The target is an Asp23/Gls24 family envelope stress response protein from Corynebacterium falsenii, or possibly one domain of it. Its binding site combines an exposed β-strand with neighbouring helices and loops, offering backbone hydrogen bonds, hydrophobic patches and several arginines. Every structure and every effect on binding described here is computed, not measured.

Target sequence: MTNPTRTGADAISAASLVKLVESIPGVAGMEAGVVSTLRAIDARIRRRNGDQRARYGLVIDHEQHLVTVEVSLNHGTRVLTVVEKIQHAIKDALRDALSDAATDYTVLVRVQSMS

The starting design, an 85-residue minibinder: VNFPVSGSLANLLWLLAEKPNEIYVVVRIRKKDFSEKVAEKLRTQIRKVLKRLEAGLELVDEKPTVEPDAEDPNYVIVEFPARDA

Structure prediction before any mutation:
């Protein structure tokens, strides 16, 4: 059964994107890094809204049009190959939820570890 | 990954921009411990780590970008451009 679709920020969730990323071959897991990330991730602001995305290393900033993802990859994984798959998967999900507005979004991937 | 640089520790982070061809190896280090000489030591250490991990990346022969850390101005963020190896 399909619920009524909402357009905009409410149509997509960090939790759904986490499940998507975890399903990509080469991704060992997702977790928030110990060190706050560079210029692209600011979990302080997003956690004020109680969003679960900060707990799993994925943050959606609809005002800056930015999705930041923190992952661990399997050893021997070609980083660029898996990162490209992650970025494409997230961009596709954004397009499904936000239509043409999705093209304004940037997807940054932080690889925290490889094991 | 932590690098011992001049009695300091630096964290290795990978940051990728919106485009696949814009990949960086990112290091966070105290501002007082950073210099052009330290940048070259970090580059050497990063190359060794990339090879050991079989990451499929190599550093581009360009000067890194240095920016203040947004969370703590006593640190800098050093970005080494990389490409598919």
């Amino acid at each position: 059964m399909t619920n009524p679709t909402r357009t905009g920020a409410d149509a997509i969730s960090a939790a759904s994107l986490v499940k998507l990323v975890e399903s990509i071959p080469g991704v060992a897991g997702m977790e928030a890094g110990v060190v706050s990330t560079l210029r692209a991730i600011d979990a302080r602001i997003r956690r004020r809204n109680g969003d679960q995305r900060a707990r799993y290393g994925l943050v959606i900033d609809h005002e800056q049009h930015l999705v930041t993802v923190e992952v661990s990859l399997n050893h021997g994984t070609r980083v660029l190959t898996v990162v490209e798959k992650i970025q494409h998967a997230i961009k596709d999900a954004l397009r499904d939820a936000l239509s043409d507005a999705a093209t304004d979004y940037t997807v940054l991937v932080r690889v925290q570890s490889m094991s | 990954v932590n690098f011992p640089v001049s009695g300091s520790l630096a964290n290795l982070l990978w940051l990728l921009a919106e485009k696949p061809n814009e990949i960086y190896v990112v290091v966070r280090i105290r501002k007082k411990d950073f210099s052009e000489k330290v940048a070259e030591k970090l580059r050497t250490q990063i190359r060794k780590v990339l090879k050991r991990l079989e990451a499929g990346l190599e550093l581009v022969d360009e000067k890194p970008t240095v920016e203040p850390d947004a969370e703590d101005p006593n640190y800098v963020i050093v970005e080494f451009p990389a490409r598919d190896a």

The binder's first strand pairs with the target's, W14 bonding to target V111 and L16 to target V109. Binder I23, L57 and D84 meet target L80, V79 and R78, respectively. This design is the first baseline, the best so far against which each variant is compared. Substitutions always refer to the binder.

With L57W and E71Y, predicted binding is much weaker. L57, in the third strand, rests against target V79, while loop residue E71 has no regular partner. Tryptophan may be too bulky beside V79, but the variant has no reliable docked structure in which to check.

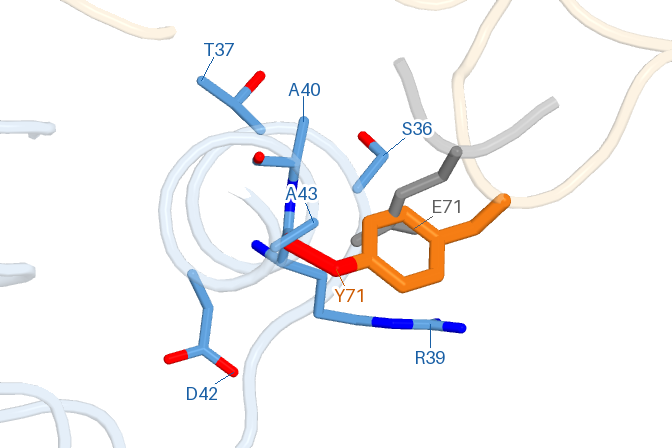
E71Y near target T37, R39 and A40, with the old side chain gray, the new one orange and target residues blue. Here and below, any dashes link polar atoms that lie close in one sampled model; the text counts only contacts that most of the models share.

The combination of L16I, R52M, L53F and A55L ranks lower. In the baseline, L16 lies against target V83 and V109, R52 grazes H75, and L53 and A55 touch M114, with A55 also bonding to the backbone of V79. All the replacements are hydrophobic, yet the binder is no longer placed with confidence, so shape may matter more here than added grease.

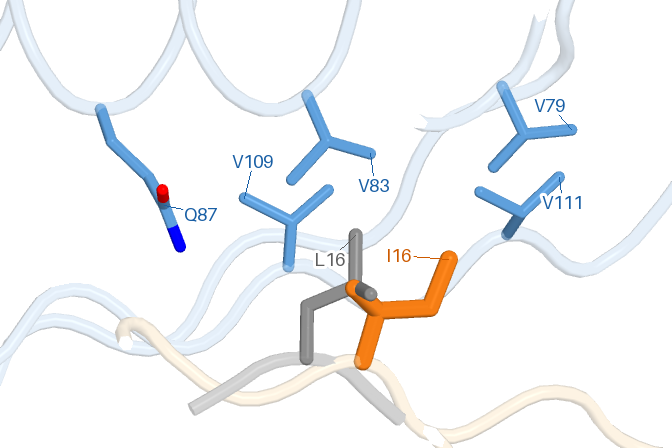
L16I with target V79, V83, V109 and V111.

A variant carrying L15V, L53G, E54W and D84N is expected to be a weaker binder. The first two trim side chains that cover target L38, L108 and M114, and D84N removes the charge that pairs with target R78. E54 only brushes the target's H75–T77 loop. Any of these changes could contribute, and the new binding mode is too uncertain to separate them.

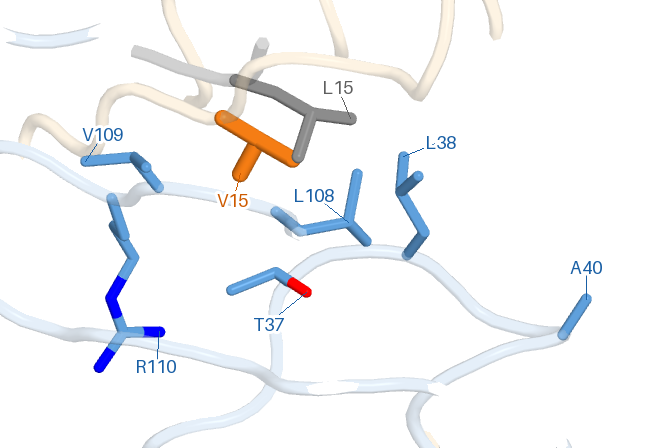
L15V with target L38, L108 and R110.

Computed binding goes down sharply with A55L and A85L, and no convincing complex emerges. Terminal A85 hardly reaches target R78, whereas A55 sits close against the target, between V79 and M114. A leucine there could plausibly prevent the close approach that its backbone hydrogen bond needs.

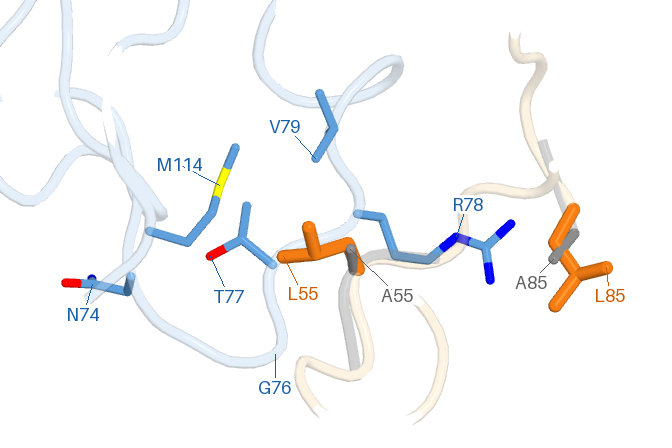
A55L and A85L with target R78, V79 and M114.

Together, L16E, R28F, I77E and D84R make the design far less likely to bind, by the model. L16E puts a charge where leucine meets target V83 and V109, and D84R turns a salt bridge with target R78 into a potential repulsion. R28 and I77 have little or no contact to lose. Without a dependable pose, the cost cannot be assigned to any one of them.

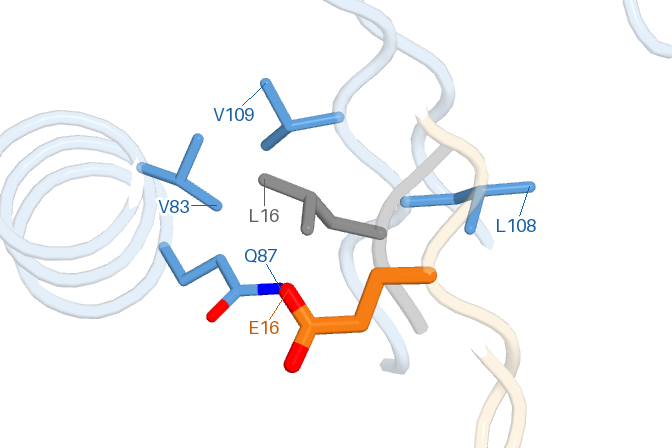
L16E with target V83, Q87, L108 and V109.

The set N11M, L15F, A55I and E71T also ranks far lower and leaves the docking unresolved. N11 and E71 are peripheral, but L15F puts a ring where leucine fits against target L38 and L108. A55I again enlarges the alanine beside target V79. All three variants that do so fare poorly, though each carries other substitutions.

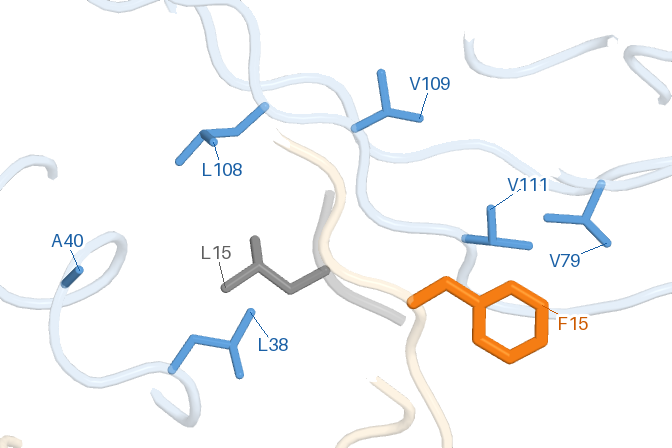
L15F with target L38, L108 and V109.

With L15I, L16E, K19R and L53N, predicted binding is much stronger, and this variant becomes the baseline. The binder shifts on the target. I15 leaves target L38 and L108 for V79 and V111, and takes up a backbone hydrogen bond with V111. Position 16 leaves the hydrophobic V83 patch, and its glutamate forms salt bridges with target R39 and R110 while lying against L108. The strand seems to have slipped by one residue, turning these side chains toward opposite faces.

At the end of the binder's helix, N53 keeps the contact with target M114 and adds a backbone bond to G76. R19 only skims target Q87. Binder F3 now settles against target V111, Q112 and S113, as the L13–R110 and W14–V111 packing disappears. L16E also appeared in a variant that ranked far lower, so its value probably depends on the accompanying changes.

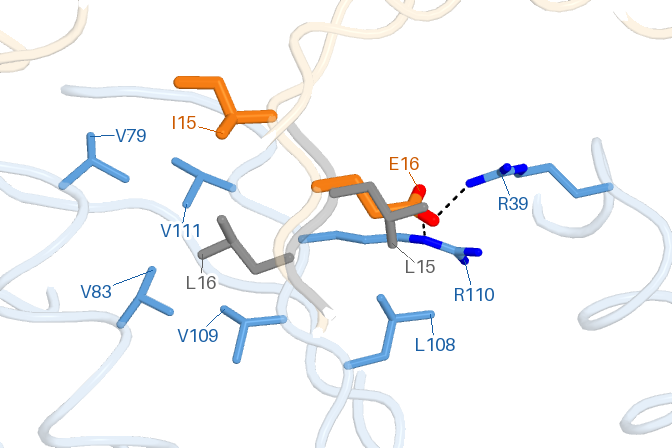
L16E and L15I with target R39, V79, R110 and V111.

Computed binding falls steeply with W14N and N53D. The indole of W14 covers target R110 and Q112, a surface that the small asparagine cannot span, and N14 is left just brushing V111 and Q112. D53 keeps the bond to target G76 but trades M114 for H75, and F3 loses its hold on the target. Reduced nonpolar coverage is a likely cause.

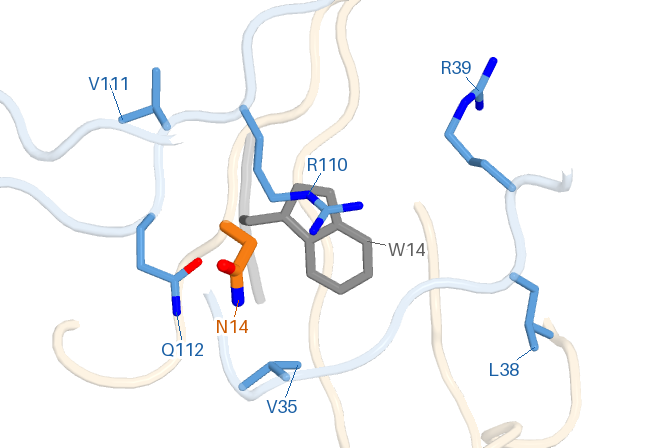
W14N with target V35, R110, V111 and Q112.

The pair E18P and E54G ranks higher and is carried forward as the new baseline. Just past the first strand, E18 touches target T106 and bonds to Q87, while P18 instead rests on L108. The proline ring suits that nonpolar neighbour and may stiffen the loop. G54 gives up the glutamate's packing against target H75 and G76, perhaps letting the turn relax. Binder A70 also gains target L38, while the L12–V35 and P20–E84 contacts go. Either substitution could account for the gain.

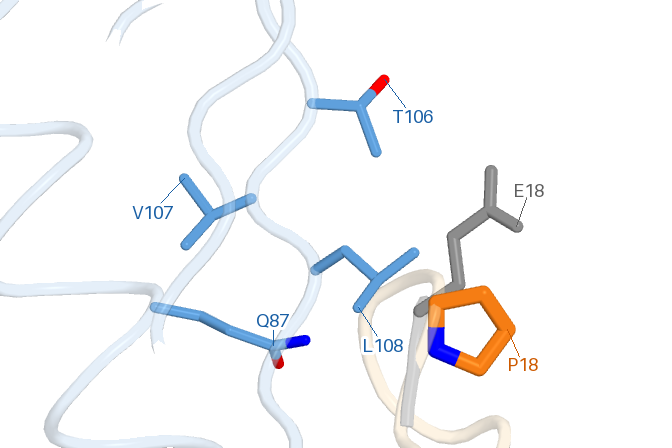
E18P with target Q87, T106 and L108.

L12Q with L13V leaves predicted binding about the same, so the baseline stays. Position 12 moves from target V34 to V35, and position 13, previously free, just reaches Q112. This end of the strand appears tolerant. F3 also loses its packing on target V111 to S113 at no evident cost, which cautions against treating those contacts as essential.

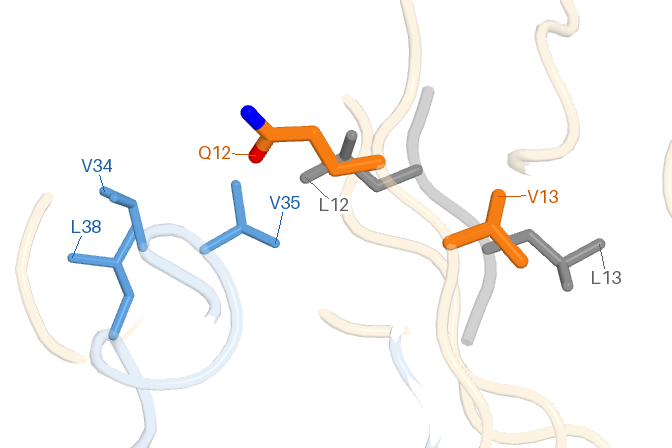
L12Q and L13V with target V34, V35 and L38.

The variant with F3Q and E16F is expected to be a much weaker binder. Q3 lets go of the target's V111–M114 stretch. F16 still touches target L108, but a neutral ring cannot replace the salt bridges to R39 and R110. The binder shifts, also losing the E67–R39 salt bridge and the P18–L108 contact, which suggests that the glutamate helps fix its position.

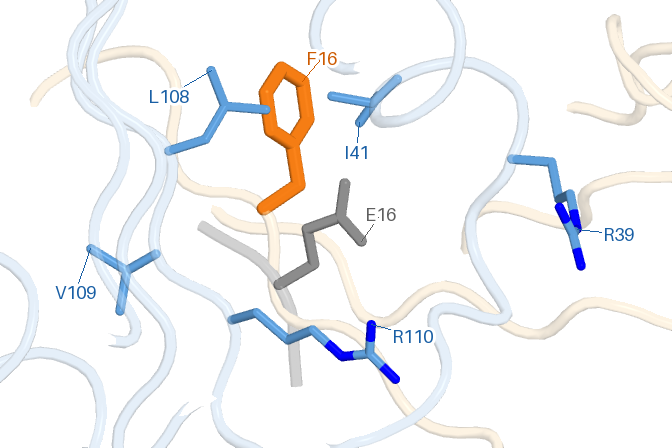
E16F with target R39, L108 and R110.

With V1S and L12Q, the ranking is essentially unchanged and neither is kept. S1 lightly touches target S113 and M114, where valine made no lasting contact, and Q12 again swaps V34 for V35. Binder W14 and R28 gain contacts at target S36 and V35, while D69 and A70 slip off L38. Position 12 apparently need not be hydrophobic.

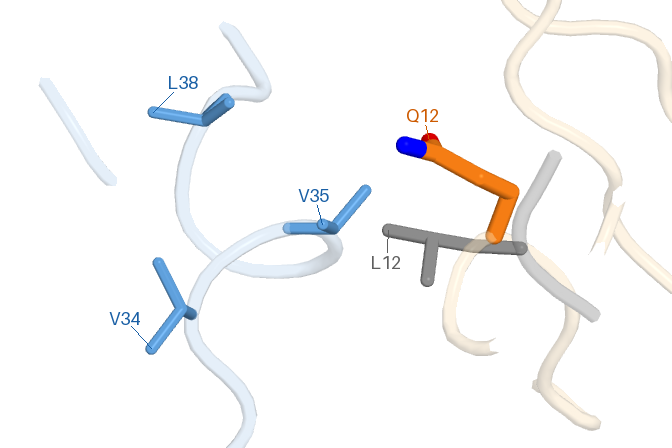
L12Q with target V34, V35 and L38.

Combining L13T, I23Y, R52T and N53Q makes binding far less likely, by the model. T52 loses the backbone bond to target H75, but Q53 makes its own hydrogen bond to H75 and retains G76 and M114. Y23 keeps target L80 and adds V83, and T13 grazes Q112. F3 comes away, but it has done so before without penalty. The contacts do not readily explain so large a drop.

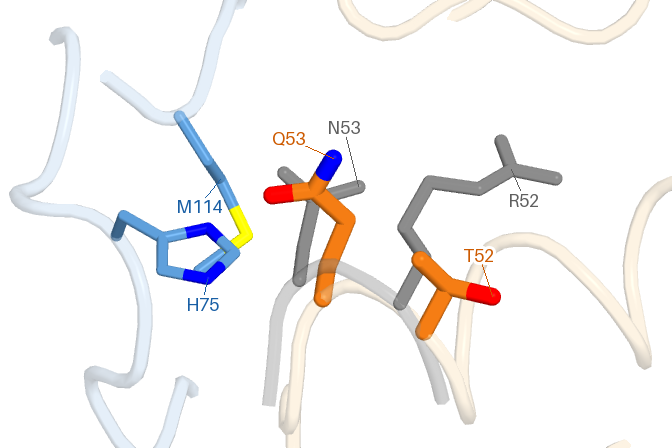
N53Q and R52T with target H75 and M114.

Predicted binding is much weaker with N2Q, E16A, N21E and R28H. Alanine at 16 loses both salt bridges and scarcely reaches the target strand. E21 gives up a backbone bond to target E84 and may be repelled by that acid, H28 no longer reaches target L38, and position 2 remains marginal. Binder E67, D69 and A70 also lose contacts with target L38 and R39, which new packing by A17 and P20 evidently fails to offset.

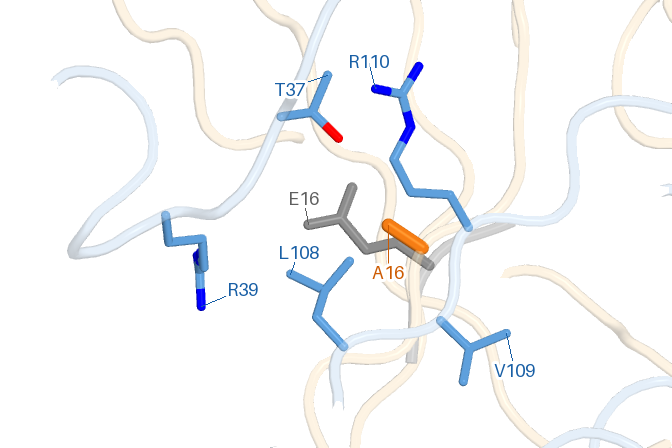
E16A with target R39, L108 and R110.

A17R together with N53T ranks far lower. A17 makes backbone hydrogen bonds to target V109 and Q87, whereas R17 loses both and only skims Q87, as though there were no room for a long side chain. The salt bridges from E16 and E67 to target R39 go too. T53 preserves the contacts with target G76 and M114, making position 17 the likelier cause.

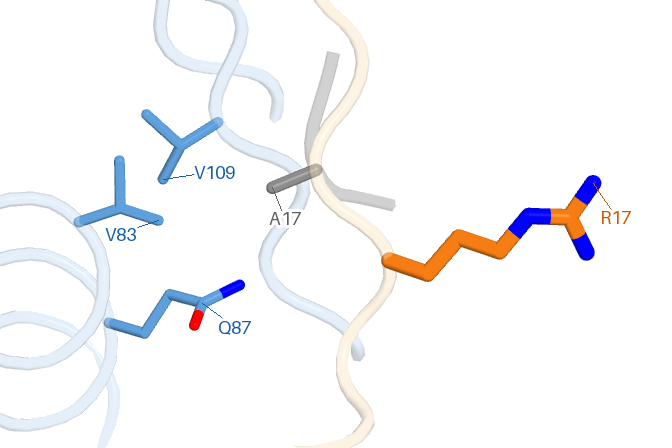
A17R with target V83, Q87 and V109.

Computed binding holds about level with V5P and E71M, and the baseline is retained. Position 5 stays clear of the target either way, and methionine lies against target L38 as the glutamate did, so that contact seems not to need a charge. Binder D69 and A70 lose their hold on L38 without apparent consequence.

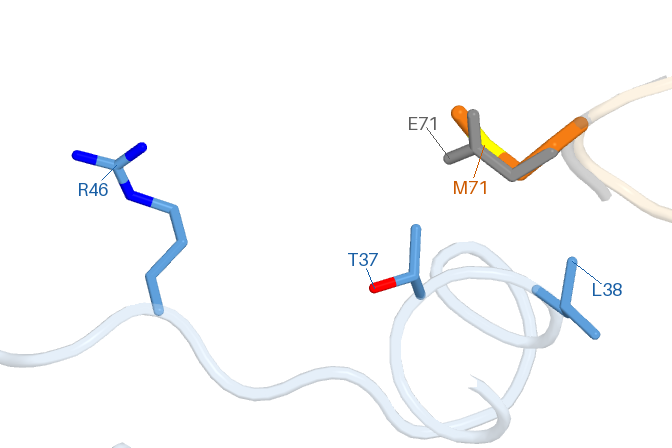
E71M with target T37, L38 and R46.

With F3H and E16W, the design is expected to be a much weaker binder. H3 makes no lasting contact, and W16 keeps target L108 but forfeits both arginines. The binder moves, pulling W14, P18 and R28 off target V35, L108 and L38. As with phenylalanine, an aromatic ring seems a poor exchange for the acid, although both variants also alter F3.

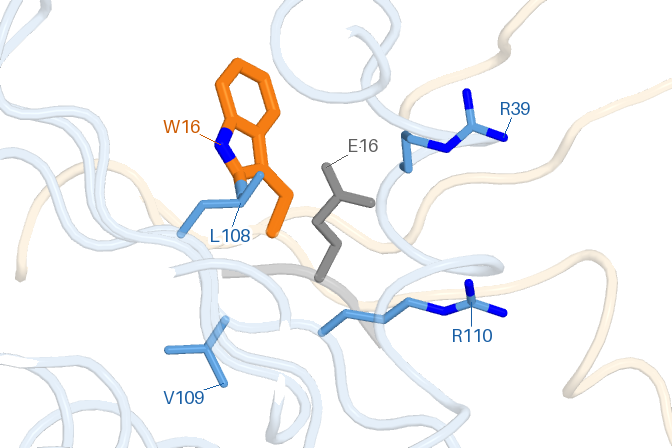
E16W with target R39, L108 and R110.

The best design overall carries L15I, L16E, E18P, K19R, L53N and E54G. It ranks far above the start, and its interface is predicted with confidence.

Final sequence: VNFPVSGSLANLLWIEAPRPNEIYVVVRIRKKDFSEKVAEKLRTQIRKVLKRNGAGLELVDEKPTVEPDAEDPNYVIVEFPARDA

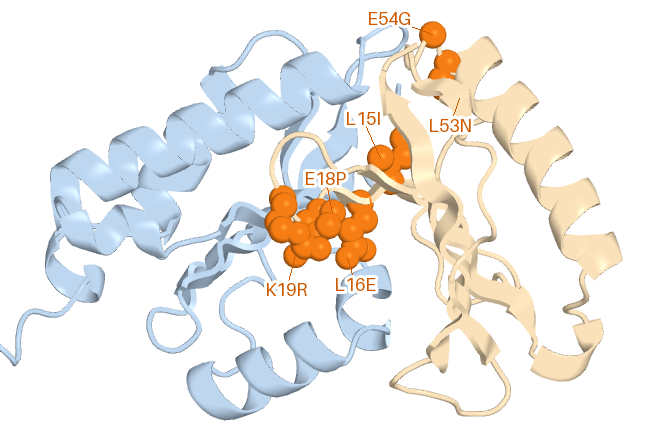
The final complex, with the target pale blue, the binder pale orange and side chains that differ from the start as orange spheres.

For this target, the predictions favor a binder strand paired with V109 and V111, with side chains matched to each face. On one face, binder I15 supplies a branched hydrophobe for target V79 and V111, and a small A17 allows close backbone pairing. On the other, W14 gives broad cover over target V35 and R110, P18 meets L108, and an acid at 16 bridges R39 and R110. Binder E67 and E79 add further acidic partners for R39.

Around that strand, the favored design keeps aliphatic I23 and L57 against target L80 and V79, acidic D84 opposite R78, and a compact N53–G54–A55 turn bonding to the backbone of G76 and V79. F3 covers target V111 to M114, though its importance is less certain, and binder positions 1, 5, 12 and 71 accept the changes tried on the final baseline. The predictions argue against removing the charge at 16, shrinking W14, reversing the charge at 84, or adding bulk at 17, 55 or 57, with the caution that each was tested only alongside other substitutions.